# Interface mutations in a minibinder against Probable N-acetyltransferase 14

The binder covered a surface of Probable N-acetyltransferase 14, from Bacteroidota, made up of an exposed strand edge, an adjoining patch of aromatic and aliphatic side chains, and several charged residues. The 63-residue minibinder paired its first strand with that edge and laid its first helix across the patch.

Target sequence: MKHKPVIRKVRSEAERKICAKLMAGSDPWITLGITNEMILRTLKDPLHETFIVLIDDQIVGTFVLQEKGAFTGYLKSIAVKKEWQGHNLGELMMAFIEERFFSSGTNVFLCVSSFNKKAQKFYKKLGYQEVGVLTDYVAKGYDEILMRKTKGPVLKK

Starting binder sequence: MRRTVTILMPVDSPDDEELFELVYEQIKDDLARFYGRDRKGIKSTRTRRREGNRLRARITFEF

Here is the predicted structure of the unmutated complex.
């Protein structure tokens, strides 16, 4: 039977490999030609933190955060296992991400492929706004839509 | 090898200019990591021009 979803950091290389396989078998990675090996290399970058969503001890979703760098609140990657799509796991993950990033900063950045209209609509519904278009950024011939959610300046003194 | 990325974004305020520079730096970092290169060894040239209410910037990175 299903348990309540649990979100936590990966704890092992084995879990990291499962996350890479999930992403490599999903769009946009398939369309962009990004392989399992390329993804796994990025998951090992010390600037990236990989999280998993567990239901009944099975990884059903994953996301990768960059908390430091030029963007200090950057969702690098997000994926939901195909059979678990349409179960509001995207909203669950984004709520976790936003709570985490807004606790210490004012911005959440992400890129979404220009061909992924559903994801763009989803982020817009959550309050993300397009702040730029990056051509040939991930793969030649494909555009990424840079989006941001910001709390804006808050005058507190 | 060479990668050209075009950034098209609004530039209406000083905050937008700061955001543009953050985008540039993040792209450079991401490409350096993707190709396994030290960012100090990456040369880049960039051109900028206004296109309506947005800035178009072409950035060519050489590795």
């Amino acid at each position: 039977m299903k348990h309540k979803p649990v979100i936590r950091k990966v704890r092992s290389e084995a879990e990291r490999k499962i996350c890479a396989k999930l992403m490599a078998g999903s769009d946009p990675w398939i369309t962009l030609g990004i392989t399992n090996e390329m993804i796994l290399r990025t998951l090992k970058d010390p600037l990236h933190e990989t999280f998993i969503v567990l239901i009944d001890d099975q990884i059903v979703g994953t996301f990768v955060l960059q908390e430091k760098g030029a963007f200090t609140g950057y969702l690098k990657s997000i994926a939901v296992k195909k059979e678990w799509q349409g179960h509001n796991l995207g909203e669950l993950m984004m709520a976790f991400i936003e709570e985490r990033f807004f606790s210490s900063g004012t911005n959440v950045f992400l890129c979404v492929s220009s061909f992924n209209k559903k994801a763009q609509k989803f982020y817009k519904k959550l309050g993300y706004q397009e702040v730029g278009v990056l051509t040939d950024y991930v793969a030649k011939g494909y555009d990424e839509i840079l989006m941001r959610k910001t709390k804006g300046p808050v005058l507190k003194k | 090898m060479r990668r050209t990325v075009t950034i098209l974004m609004p530039v209406d305020s000083p905050d937008d200019e700061e955001l543009f520079e953050l985008v540039y730096e993040q792209i450079k970092d991401d490409l350096a990591r993707f190709y396994g290169r030290d960012r100090k060894g990456i040369k880049s040239t960039r051109t900028r021009r206004r296109e309506g209410n947005r800035l178009r910037a072409r950035i060519t990175f050489e590795f």

All structures and mutation effects were inferred from computational predictions, and none was measured. Each step was built on, and compared with, the best design so far, called the reference.

## Step 1: L19->K

L19->K loosened the binder's predicted hold on the target. In the binder helix, L19 had rested against target F109 and V131. Lysine gave up both contacts and brought a positive charge near target R148, so lost hydrophobic packing and repulsion probably both contributed.

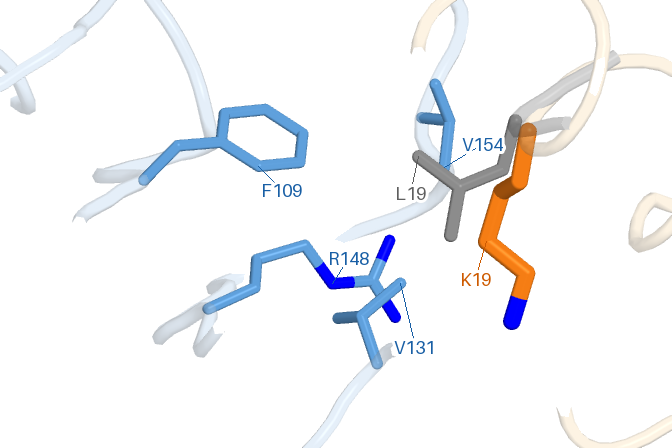
L19->K beside target F109, V131 and R148, with the old side chain in gray, the new one in orange and target residues in blue. In every panel, a dashed line is a polar contact in that particular model; the discussion ignores those that don't recur across predictions.

## Step 2: D30->I + R33->S

For D30->I + R33->S, the computed verdict was worse binding. These helix residues had formed salt bridges, D30 with target K76 and R33 with target D45. Isoleucine touched target K76 and Y137 but lost the charge pairing and a hydrogen bond to Y137, while serine offered D45 only a hydrogen bond. Either mutation could have been responsible.

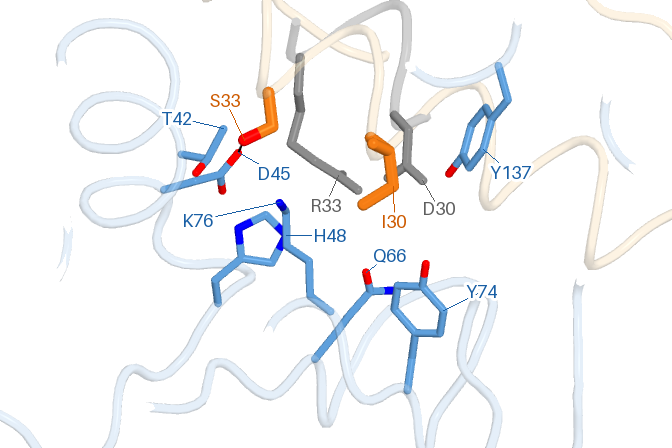
D30->I + R33->S with target D45, K76, Y137 and their neighbours.

## Step 3: D30->E

D30->E left predicted binding unaffected and was not adopted. Glutamate preserved the salt bridge to target K76 and both the hydrogen bond and packing with target Y137, suggesting that the site accepted either length of acidic side chain.

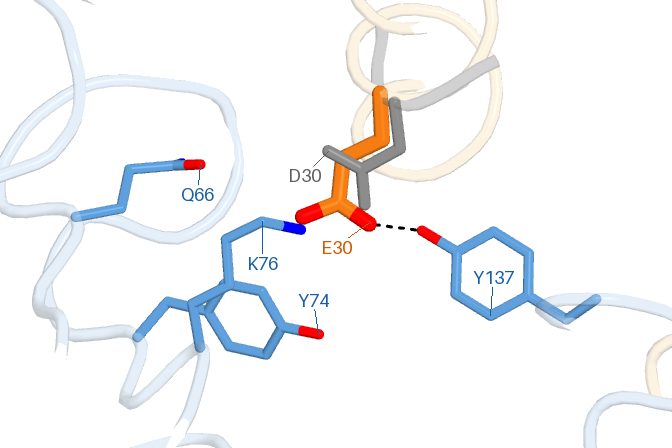
D30->E among target Q66, Y74, K76 and Y137.

## Step 4: L8->Y

L8->Y seemed binding-neutral in the model. This strand residue bonded to target V133 through its backbone, which tyrosine could do equally well. The ring added packing against target T135, while binder T6 lost a hydrogen bond to that residue.

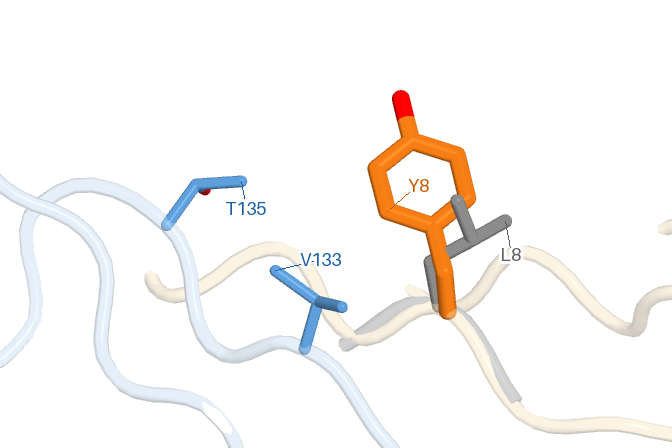
L8->Y next to target V133 and T135.

## Step 5: I27->L

Per the model, I27->L probably left recognition of the target intact. From the binder helix, both isomers lay against target L134 and Y137, consistent with a hydrophobic contact that tolerated different branching.

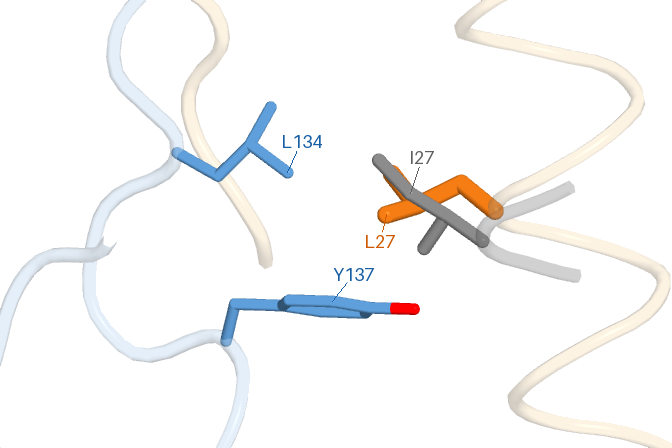
I27->L with target L134 and Y137.

## Step 6: F34->R

F34->R tightened the predicted hold on the target. Phenylalanine at this helix position had leaned on target M38, whereas arginine hydrogen-bonded to the backbone of target Y137, a contact that binder R3 relinquished. A long hydrogen-bond donor plausibly anchored the helix to this target loop. The mutant became the reference.

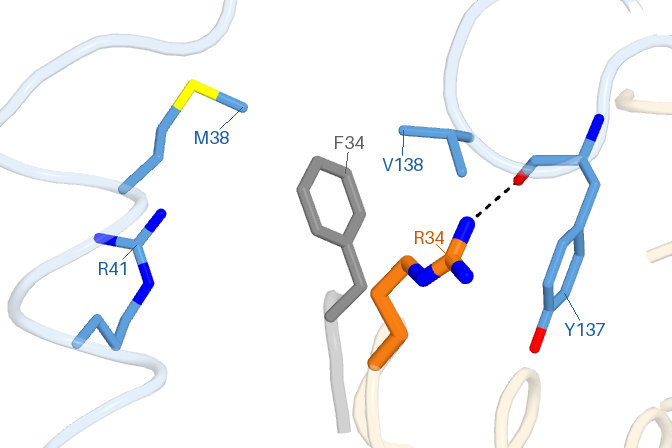
F34->R among target M38, R41, Y137 and V138.

## Step 7: E18->V + R33->I

The computed call on E18->V + R33->I was no difference, and neither helix mutation was kept. Valine retained the contact with target L155 and added V154. Isoleucine exchanged the salt bridge to target D45 and contact with L47 for packing against target T42, D45 and H48. The added packing may have offset the lost charge pair.

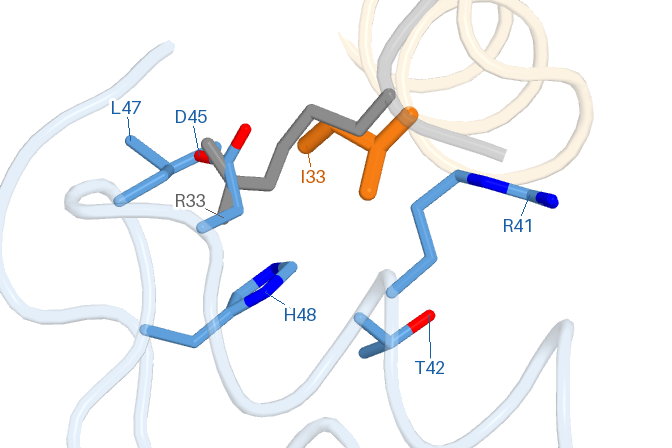
R33->I near target T42, D45, L47 and H48, with the old binder superimposed on the new pose.

## Step 8: D15->E + E25->Q

D15->E + E25->Q improved predicted binding, and both joined R34 in the reference. In the helix, E25 had only grazed target A70, whereas Q25 settled against it; a neutral amide may suit that small nonpolar residue better than a charge. D15 had brushed target P153, and E15 had no lasting partner. Neither mutation was tested alone, so the gain belonged to the pair.

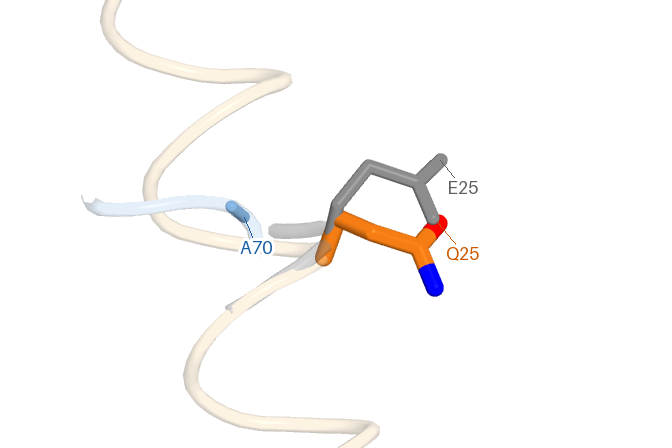
E25->Q beside target A70.

## Step 9: I27->V

I27->V appeared neutral for predicted binding and was not retained. The smaller valine still reached target L134 and Y137, although binder L31 lost contact with Y137. Position 27 thus accommodated three different aliphatic residues.

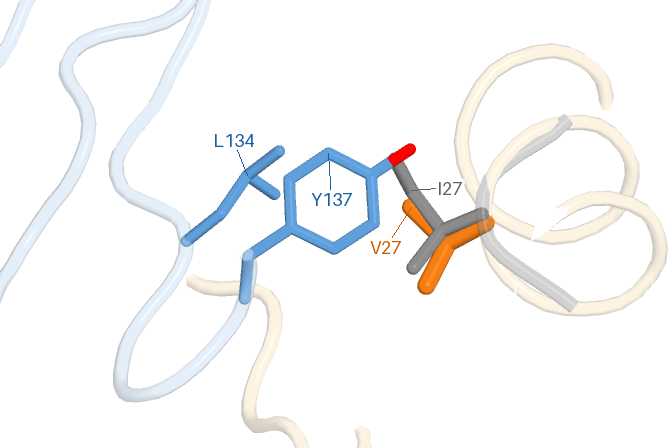
I27->V with target L134 and Y137.

## Step 10: D12->E + R34->L

According to the model, D12->E + R34->L probably impaired recognition. Binder loop position 12 made no stable target contact with either acid. Leucine at 34 lost the hydrogen bond to the target Y137 backbone and found no steady replacement, making it the likelier cause.

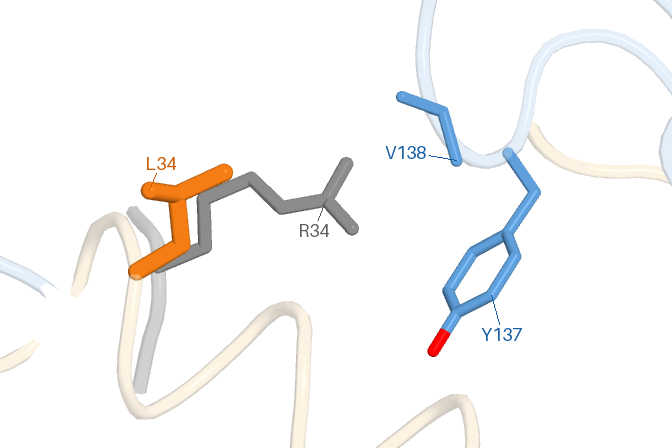
R34->L near target Y137 and V138.

## Step 11: R34->H

R34->H left the modelled hold looser than in the reference. Histidine can donate hydrogen bonds but made no persistent contact, perhaps being too short to reach the target Y137 backbone. Binder R3 regained its bond to that backbone, apparently without compensating.

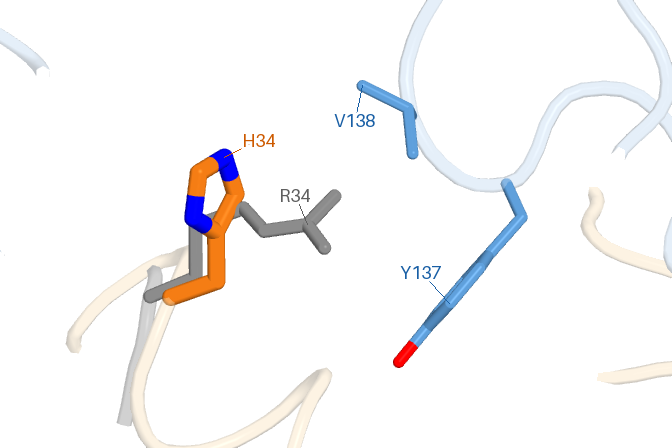
R34->H near target Y137 and V138.

## Step 12: R3->V

For R3->V, the prediction was no difference, and R3 stayed. Valine removed this strand residue's hydrogen bond to the backbone of target D136 and added nothing, so that bond appeared dispensable.

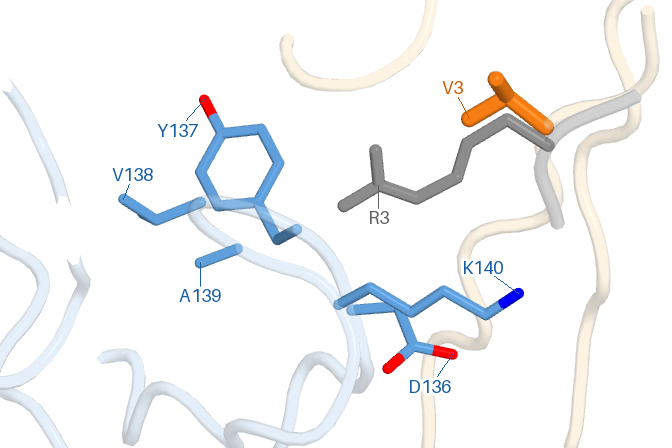
R3->V alongside target residues D136 to K140.

## Step 13: V5->N + M9->W

V5->N + M9->W gave far poorer predicted binding. In the binder strand, asparagine replaced valine's nonpolar contact with target Y137 by hydrogen bonds to the backbone of target T135 and D136. Tryptophan kept methionine's contact with target V131 and extended to G132. Among other losses, binder D30 stopped packing against Y137. Poorer burial of that tyrosine or the bulk of tryptophan could explain the large drop.

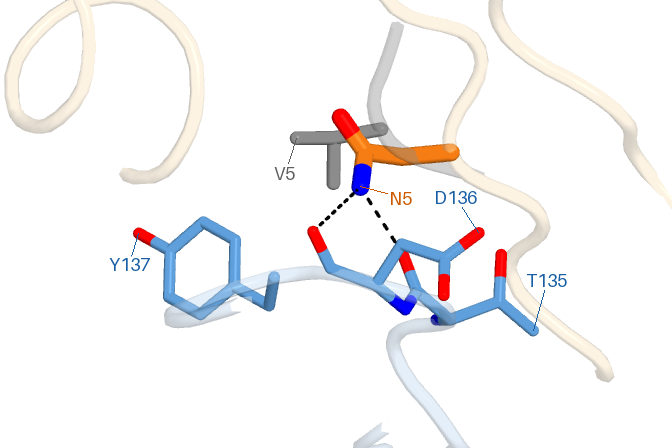
V5->N with target T135, D136 and Y137.

## Step 14: M9->S + L19->M

M9->S + L19->M seemed to hurt binding in the model. Serine traded packing against target V131 for a hydrogen bond to its backbone, while M19 still touched target F109 and V131. Binder E18, L22 and Q25 lost contacts with target L155, V154 and A70, respectively. Reduced packing was a plausible cause, though it could not be assigned to one mutation.

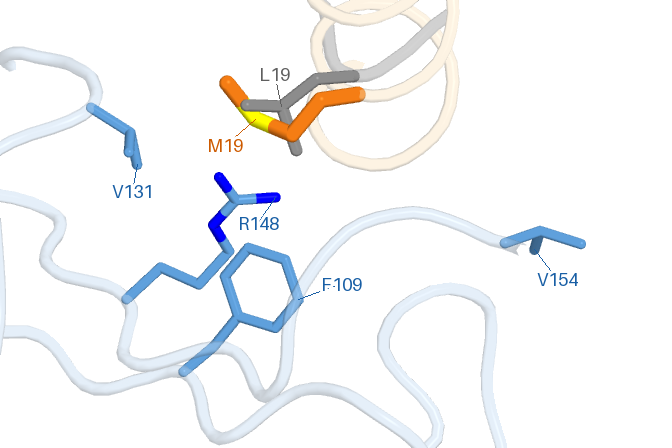
L19->M among target F109, V131, R148 and V154.

## Step 15: M9->L

The model indicated that M9->L probably impaired recognition. Methionine had lain against target V131, but leucine only skimmed V131 and G132. Hydrophobicity alone seemed insufficient here, and methionine's reach and flexibility may have mattered.

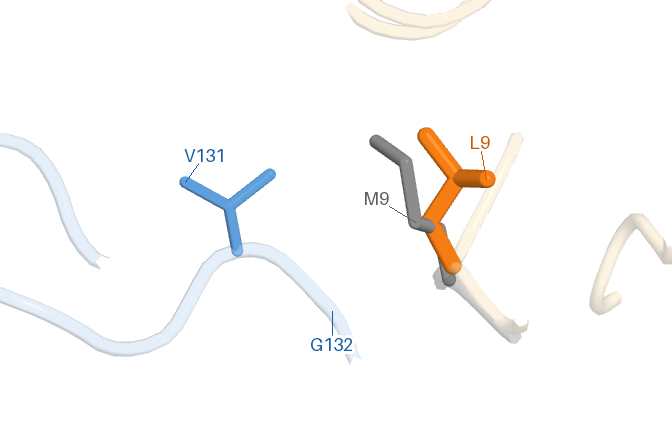
M9->L beside target V131 and G132.

## Step 16: R34->L

R34->L alone left the predicted hold far looser. The bond to the target Y137 backbone disappeared, and leucine instead met target I34 and M38, with its backbone bonding to target R41. Binder V23, Q25 and Q26 each lost a contact, suggesting that the helix shifted without its arginine anchor. The contacts did not establish why the penalty was smaller alongside D12->E.

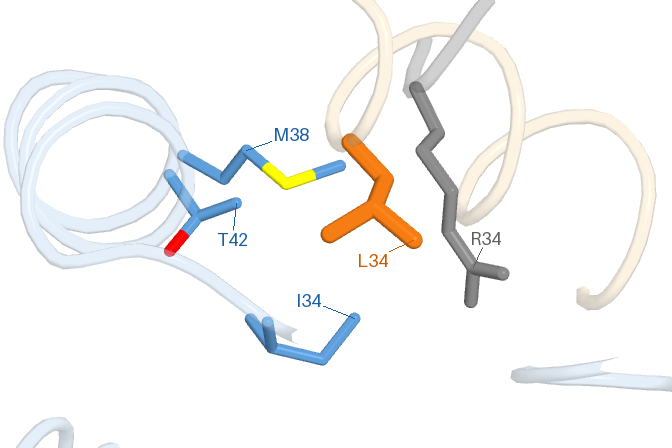
R34->L near target I34, M38 and T42, with the old binder superimposed on the new pose.

## The resulting design

The best design carried D15->E + E25->Q + F34->R. Its predicted binding was far better than that of the start, and its interface was modelled with confidence.

Final binder sequence: MRRTVTILMPVDSPEDEELFELVYQQIKDDLARRYGRDRKGIKSTRTRRREGNRLRARITFEF

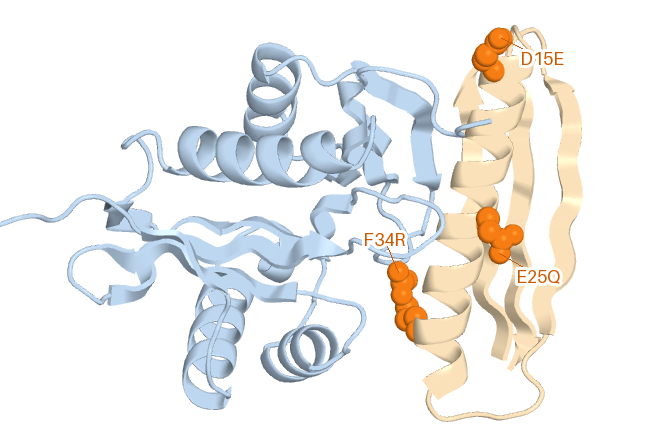
The final complex, with the target in pale blue, the binder in pale orange and side chains that differ from the start as orange spheres.

## What the predictions favored

The favored binder paired its strand backbone at positions 6 and 8 with target T135 and V133, and surrounded that pairing with nonpolar side chains. These included V5 on target Y137, M9 on target V131, L19 on target F109 and V131, and isoleucine, leucine or valine at 27. Binder I7, L22, V23 and Q26 also lined the interface but were never varied.

Along the helix, the predictions favored arginine at 34 to reach the target Y137 backbone, an acid at 30 facing target K76, and Q25 together with E15. Side chains at binder positions 3 and 8 were more forgiving. The changes to avoid were lysine at 19, leucine at 9, and leucine or histidine at 34, along with the pairs D30->I + R33->S, M9->S + L19->M and especially V5->N + M9->W.